The starting design is a 92-residue helical minibinder modelled against the BacB protein from Bacillota, which it meets with its third and fourth helices, the loop between them and its N-terminal tail. All structures and binding effects described here are computed predictions, and none has been measured.

Target sequence: MDKQQELLDLLSKAYNDPKINEYEGLKDKLFECAKRLTTNETNIGEVCYKLSTINSEYLARHHFEMPKSIIELQKFVTKEGQKYRGWASIGIWS

Starting binder sequence: SLEGPLSKKDQKILDKLNKTFGKKVEAAVKEKDTDKAIDKIAKEVAKIAKGAKSKEKVLLKLFQRHFQFFVDSEEAIEITRQTMKRALKRLN

Co-folded model of the target and the binder:
Amino acid sequence: MDKQQELLDLLSKAYNDPKINEYEGLKDKLFECAKRLTTNETNIGEVCYKLSTINSEYLARHHFEMPKSIIELQKFVTKEGQKYRGWASIGIWS
Amino acid sequence: SLEGPLSKKDQKILDKLNKTFGKKVEAAVKEKDTDKAIDKIAKEVAKIAKGAKSKEKVLLKLFQRHFQFFVDSEEAIEITRQTMKRALKRLN
């Protein structure tokens, strides 16, 4: 199973969901993340971590209402971003 | 922004919530009347979070942690989400 293609499909579904129009700016953020994935210069886990954060912030500001398409996206990106965050912590010194 | 670190006081409130919230959600998954279980948890969360300087930020971090913790359980995720929604409503 191709994780990148699965994420792109979930992003497309969310992007095309009319319910997210109420979340001003979210469509643009989803589109930008999809563009990053297609460059092949960005780690998919990094994109997932960023998406997980973006989605949570928008949803909290909208009384934790979650369109179904966003719930599905959030489940995927939480799993994949979790790996990235743990991996980055191990390898980072500052 | 709702991202970033909490104040020291708000972190203590979040720590208190984190000690028991997961177990309460797990118990609620097993309840026949999950709506009633969610209301009970939401009332308790609201009571504790009432003292927070940034109630939304505390609830967001509680949500993020438990969405991650329960990522493989759609029931637990939904109970977590509904609890946050109702707790926020009680705080407003």
């Amino acid at each position: 199973m191709d994780k990148q293609q699965e994420l792109l499909d979930l992003l497309s579904k969310a992007y095309n969901d009319p319910k997210i129009n109420e979340y001003e700016g979210l469509k643009d953020k989803l589109f930008e993340c999809a563009k990053r994935l297609t460059t092949n210069e960005t780690n998919i886990g990094e994109v997932c971590y960023k998406l997980s954060t973006i989605n949570s912030e928008y949803l909290a500001r909208h009384h934790f209402e979650m369109p179904k398409s966003i719930i599905e996206l959030q489940k995927f990106v939480t799993k994949e971003g979790q790996k990235y965050r743990g991996w980055a912590s191990i390898g980072i010194w500052s | 922004s709702l991202e970033g670190p909490l104040s020291k006081k708000d972190q203590k409130i979040l720590d208190k919530l984190n000690k028991t919230f997961g177990k309460k959600v797990e118990a609620a998954v097993k309840e026949k009347d999950t709506d009633k279980a969610i209301d009970k948890i939401a009332k308790e969360v609201a009571k504790i979070a009432k003292g927070a300087k940034s109630k939304e930020k505390v609830l967001l971090k509680l949500f993020q942690r438990h969405f991650q913790f329960f990522v493989d359980s759609e029931e637990a995720i939904e109970i977590t989400r509904q609890t946050m929604k109702r707790a926020l409503k009680r705080l407003n």

Binder residues L59, F63, R81, M84 and L88 gather around F64, in a loop of the target. Binder R81 also hydrogen bonds to that residue's backbone, and binder K85 forms a salt bridge with the adjacent target E65. On one side of this cluster, the binder's S1, E3, L60 and Q64 lie along the target helix carrying T53, S56, E57 and A60. On the other, the binder's F67, Q68 and V71 rest on the target's helical stretch from Q74 to Q82, where binder D72 and E74 pair with target K79 and K75, respectively. Every mutation is in the binder, and each mutant is compared with the working design, the best sequence up to that point.

L2Y/R81H is computed to be neutral, and the starting sequence remains the working design. Tyrosine at position 2 only grazes the target, as leucine does. Histidine at 81 keeps the hydrogen bond to the backbone of target F64 but loses arginine's packing against target F64 and M66. Meanwhile binder K85 settles against target F64 and binder L88 against target H63, which may offset the loss.

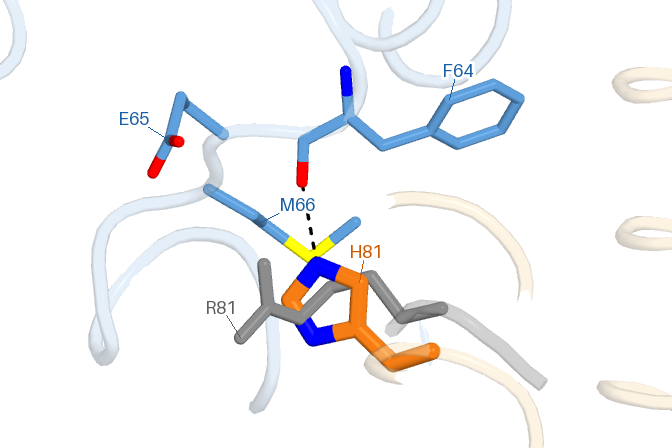
R81H beside target F64, E65 and M66, with the old side chain in gray, the new one in orange and the target's residues in blue. Dashes in these pictures mark polar contacts in a single prediction; only those that persist from model to model count as bonds in the text.

E31S makes no appreciable computed difference and is not kept. Neither side chain at this binder loop position has a lasting contact with the target, which fits the lack of an effect.

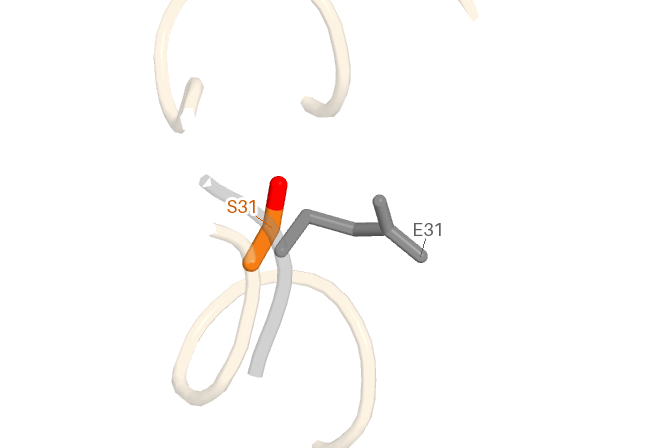
E31S, with no target residue near enough to be drawn.

V71D is computed to be unfavorable. The valine sits in the loop between helices 3 and 4 and rests against target K75, T78 and K79. The mutant cannot be placed reliably on the target, so the aspartate's contacts are unknown. Although an acid might seem to suit two lysines, the valine probably uses the nonpolar stems of their side chains, where a carboxylate would be costly to bury.

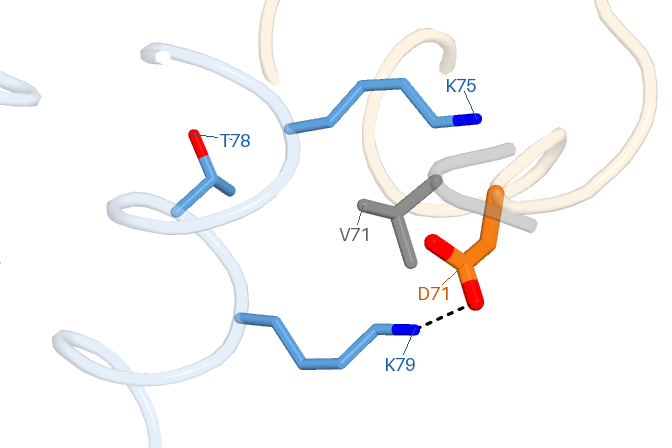
V71D with target K75, T78 and K79.

For L2I/F63R, the computed effect is strongly unfavorable. Binder L2 only brushes the target, whereas F63, on helix 3, belongs to the cluster around target F64. No dependable bound structure emerges for the mutant. A long, charged arginine in that largely nonpolar cluster is the likelier cause, though the two mutations are not tested separately.

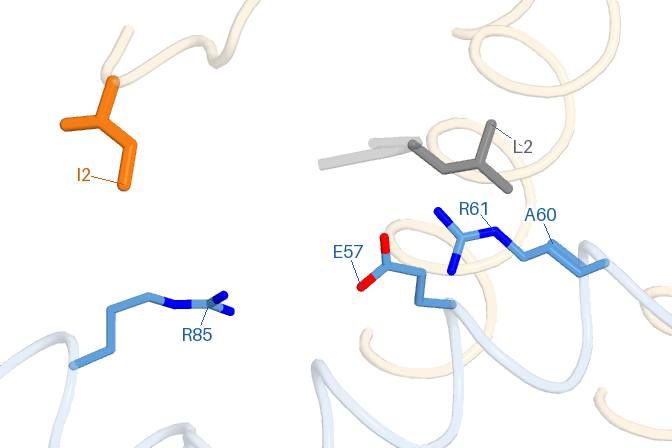
L2I, with the mutant laid onto the earlier design's pose, near target E57, A60, R61 and R85.

R81Y is computed to be unfavorable. It removes the helix 4 arginine that hydrogen bonds to the backbone of target F64 and lies against target F64 and M66. A rigid phenol ring may follow this loop less easily than a flexible arginine, but the mutant's placement is too uncertain to show what the tyrosine does.

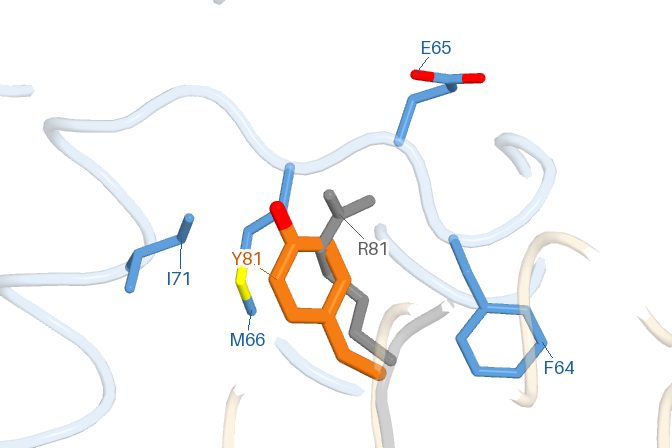
R81Y with target F64, E65, M66 and I71.

E3N is computed to be favorable and enters the working design. Both residues at this tail position lie against target T53, and asparagine adds a hydrogen bond to target E57. The benefit plausibly comes from replacing a negative charge near that glutamate with a neutral amide that can donate a hydrogen bond to it.

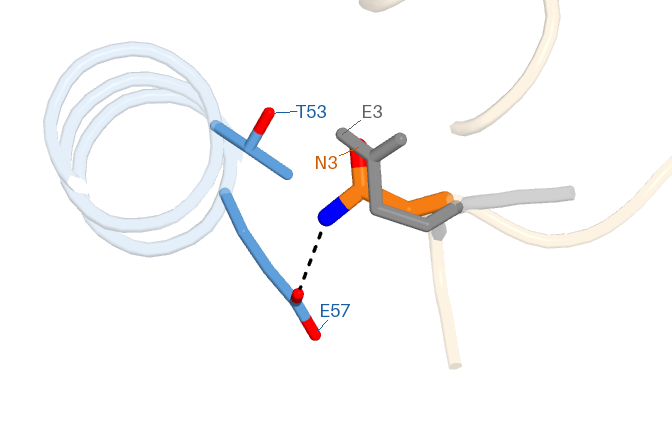
E3N with target T53 and E57.

Q68E, made on the E3N background, has a favorable computed effect and is carried forward. Glutamate occupies the same spot on helix 3, against target T78 and Q82, and farther away binder L88 gains contact with target H63. The unchanged local contacts do not explain the improvement. A negative charge may suit a target face bearing K75, K79 and R85, although no new salt bridge appears.

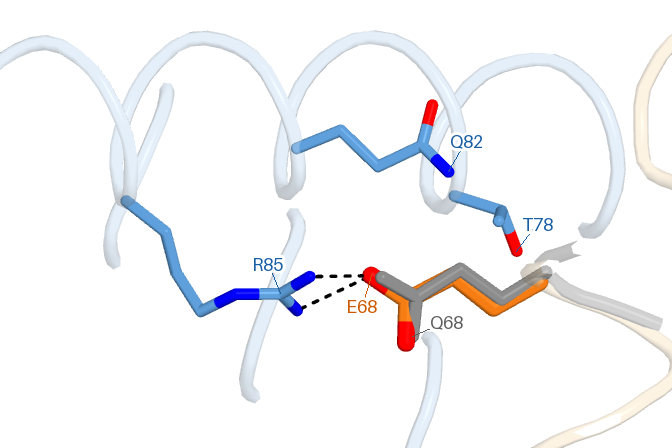
Q68E with target T78, Q82 and R85.

S1R/E68H is computed to be unfavorable, so S1 and E68 stay. Serine is only lightly in touch with target E57 and R61 in the working design, and arginine brings a positive charge close to that same R61. Histidine at 68 retains the packing against target T78 and Q82 and reaches target W93, but gives up the negative charge. Repulsion at the tail, loss of the acid or both could be responsible.

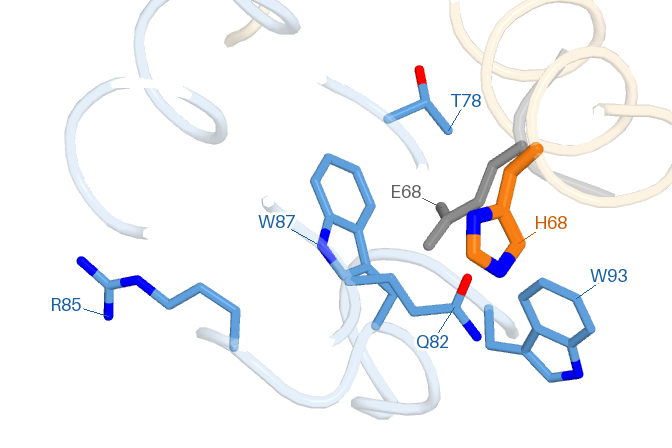
E68H with target T78, Q82, R85, W87 and W93.

Q64N is computed to be favorable and joins E3N/Q68E in the working design. Shortening this helix 3 side chain by one methylene reduces its packing against target S56 to a glancing touch, and binder L88 loses contact with target H63. These changes offer no clear reason for the gain, though the shorter amide may be easier to accommodate.

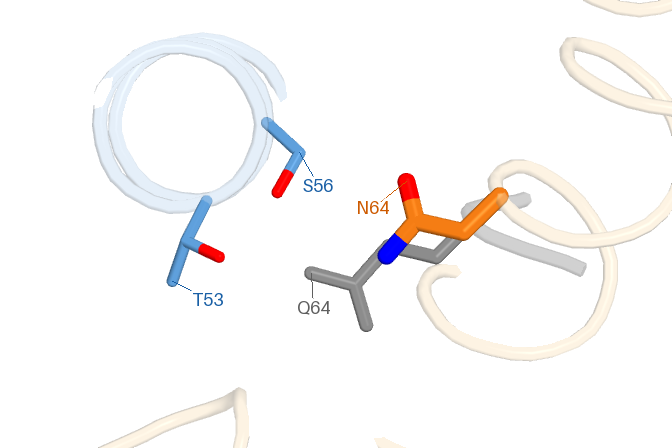
Q64N with target T53 and S56.

With N92Q, the computed outcome is essentially unchanged, and the asparagine is retained. This C-terminal residue has no persistent partner on the target, and the longer glutamine merely skims target H63, apparently too lightly to matter.

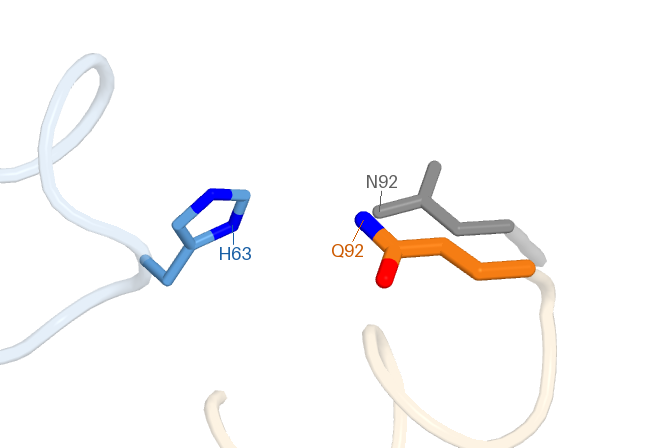
N92Q with target H63.

L2F/E56T is computed to be favorable, and both mutations are adopted. Where leucine rests only on target A60, phenylalanine spreads across target E57, A60 and R61, and its backbone hydrogen bonds to E57. Threonine at 56, on helix 3, just reaches target A60, while the glutamate has no stable contact. Binder L60 also gains packing against target F64, and binder L88 regains target H63. The ring may seat the tail more firmly, but removing an acid may also help, and neither mutation can take the credit alone. Tyrosine at position 2 brings no net gain in L2Y/R81H, so an aromatic ring is no guarantee.

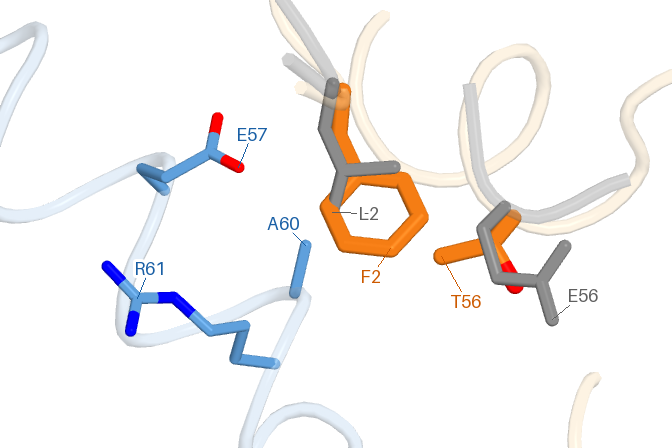
L2F and E56T with target E57, A60 and R61.

The computed effect of R81M/L88F is unfavorable. In the working design, binder R81 lies against target F64, hydrogen bonds to its backbone and forms a salt bridge with target E65. Methionine makes none of these contacts and leans on target I71 instead, while the salt bridge from binder K85 to target E65 also disappears. Phenylalanine at 88 meets the same target H63 and F64 as leucine. The lost polar contacts are a reasonable explanation, although a cost from the larger ring cannot be excluded.

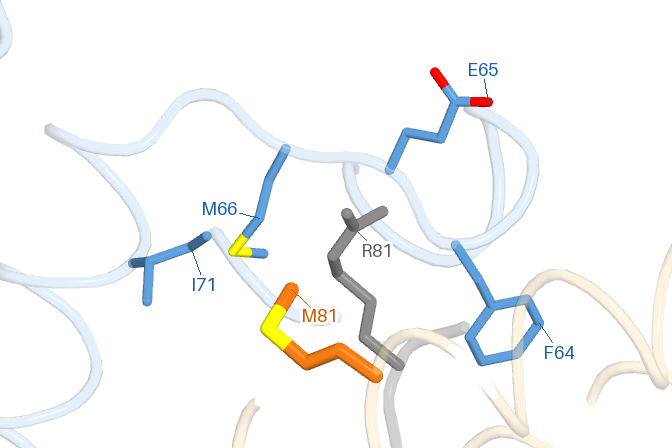
R81M with target F64, E65, M66 and I71.

R81Y, now made in the updated working design, is computed to be strongly unfavorable. Tyrosine hydrogen bonds to the backbones of target F64 and M66 and still lies against F64, while binder T56 and K85 gain packing against target A60 and F64, respectively. Arginine's salt bridge to target E65 is gone. That explains the result only in part, since histidine is tolerated here in L2Y/R81H without such a bridge. Tyrosine's bulk may fit this loop poorly despite the contacts it makes.

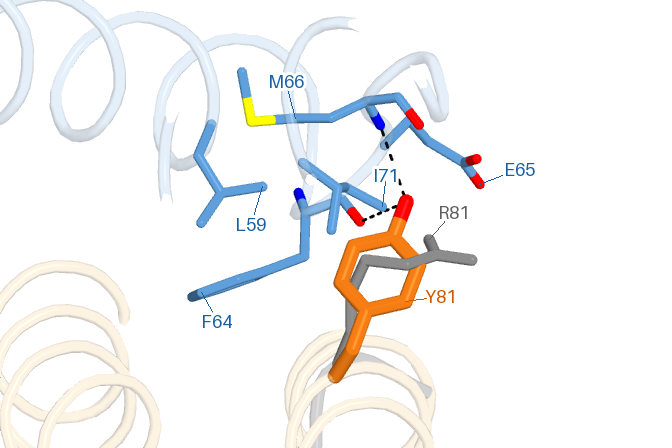
R81Y with target L59, F64, E65, M66 and I71.

L59V is computed to be highly unfavorable. The binder's leucine extends from helix 3 to target F64, and with valine the complex has no reliably predicted arrangement. Valine is shorter, and its branching near the backbone makes it less suited to a helix. It may leave a gap beside the target's ring or unsettle the helix that supports the cluster.

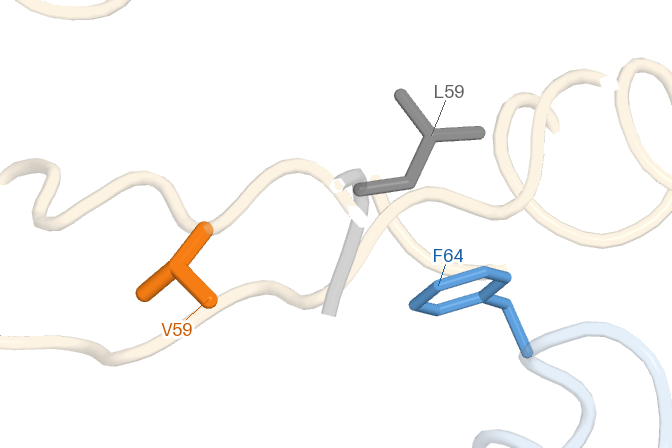
L59V, with the mutant laid onto the earlier design's pose, beside target F64.

N3H/L60H carries a large unfavorable computed effect. Asparagine at 3 by now hydrogen bonds to target S56, E57 and the backbone of T53, and histidine keeps only the bond to E57. At position 60 on helix 3, leucine covers target S56, A60 and F64. Histidine there adds hydrogen bonds to target S56 but no longer reaches F64. The new bonds seem not to repay the lost nonpolar packing and the thinner network at the tail, though the share of each mutation is unknown.

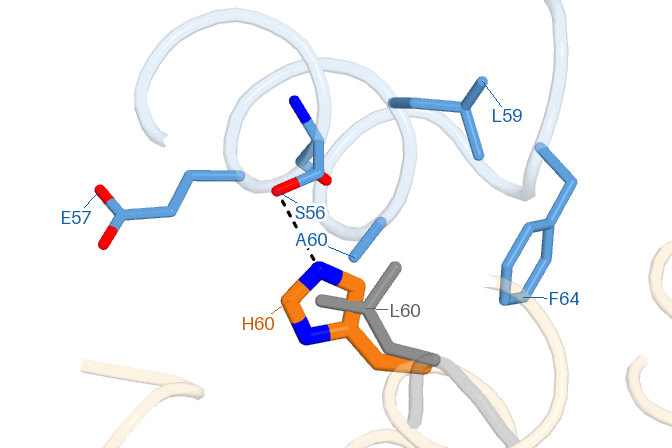
L60H with target S56, E57, L59, A60 and F64.

F2D/K61R is computed to be strongly unfavorable. Aspartate at 2 touches only target A60, giving up phenylalanine's packing against target E57 and R61 and the backbone hydrogen bond. Binder L60 also slips off target F64. On helix 3, lysine at 61 has just a faint contact with target S94, which arginine does not maintain. Position 2 is therefore the likelier source of the loss, since a broad ring becomes a small acid beside target E57, but the mutant does not isolate it.

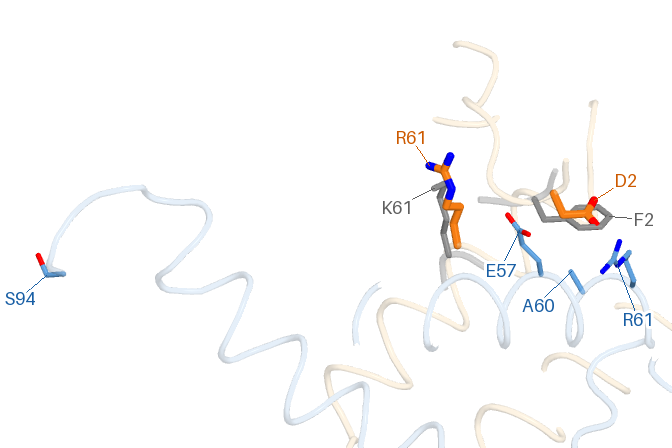
F2D and K61R with target E57, A60, R61 and S94.

For F67H, the computed outcome is highly unfavorable. Phenylalanine on helix 3 lies across target Q74, K75 and T78. Histidine keeps Q74 and T78 and hydrogen bonds to the latter, but lets go of K75. Binder V71 and I77 lose their packing against that lysine too, although binder E74 moves onto it and away from the like charge of target E72. The phenyl ring appears to organize a nonpolar patch around the lysine's stem that a smaller, polar ring cannot sustain.

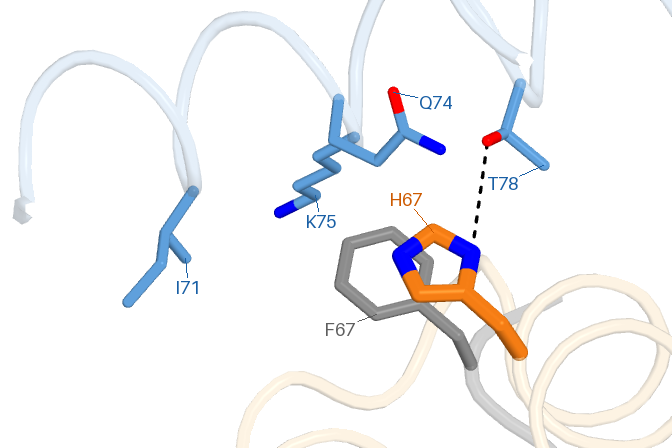
F67H with target I71, Q74, K75 and T78.

F63H is computed to be favorable and is kept. Histidine on helix 3 preserves phenylalanine's packing against target L59 and F64 and adds target W93. Binder T56 gains packing against target A60 and binder R81 against target I71, while binder F67 loses target T78. A compact, flat ring with some polarity may suit the space between the two target aromatics, which would also fit the poor result of the mutant carrying arginine here. The same substitution thus has opposite effects at binder positions 63 and 67, only a helical turn apart.

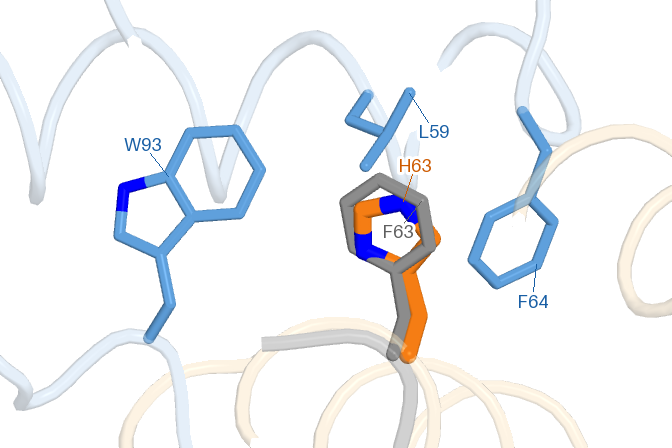
F63H with target L59, F64 and W93.

The best design overall carries L2F/E3N/E56T/F63H/Q64N/Q68E. It is computed to be far more favorable than the start, and its interface is predicted with confidence. In this model, binder N64 hydrogen bonds to target S56 and lies against target W93, while binder K61 and the backbone of binder R65 hydrogen bond to the target's backbone at S94 and W93, respectively.

Final binder sequence: SFNGPLSKKDQKILDKLNKTFGKKVEAAVKEKDTDKAIDKIAKEVAKIAKGAKSKTKVLLKLHNRHFEFFVDSEEAIEITRQTMKRALKRLN

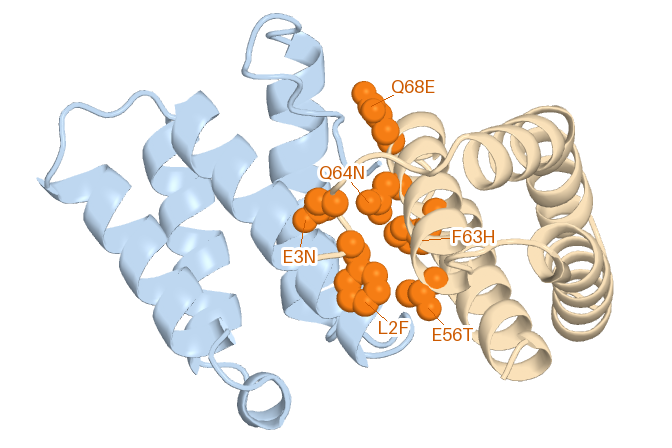
The whole final complex, with the target in pale blue, the binder in pale orange and the side chains that differ from the start as orange spheres.

The predictions favor a binder that encloses target F64 with leucines at 59 and 60, supported by M84 and L88, and a compact ring at 63, where histidine does better than phenylalanine. Arginine at 81 suits the backbone of that target loop, with binder K85 pairing with target E65. Around target K75, they favor nonpolar F67 and V71, bordered by acids at binder positions 68, 72 and 74, of which only 68 is tested. Near target S56 and E57, they favor asparagines at binder positions 3 and 64, along with F2 and T56 as a pair. They argue against shortening binder L59 to valine, putting tyrosine at 81, or making 67 histidine or 71 aspartate. On the weaker evidence of double mutants, they also discourage arginine at 1 or 63, aspartate at 2, histidine at 3, 60 or 68, and methionine at 81.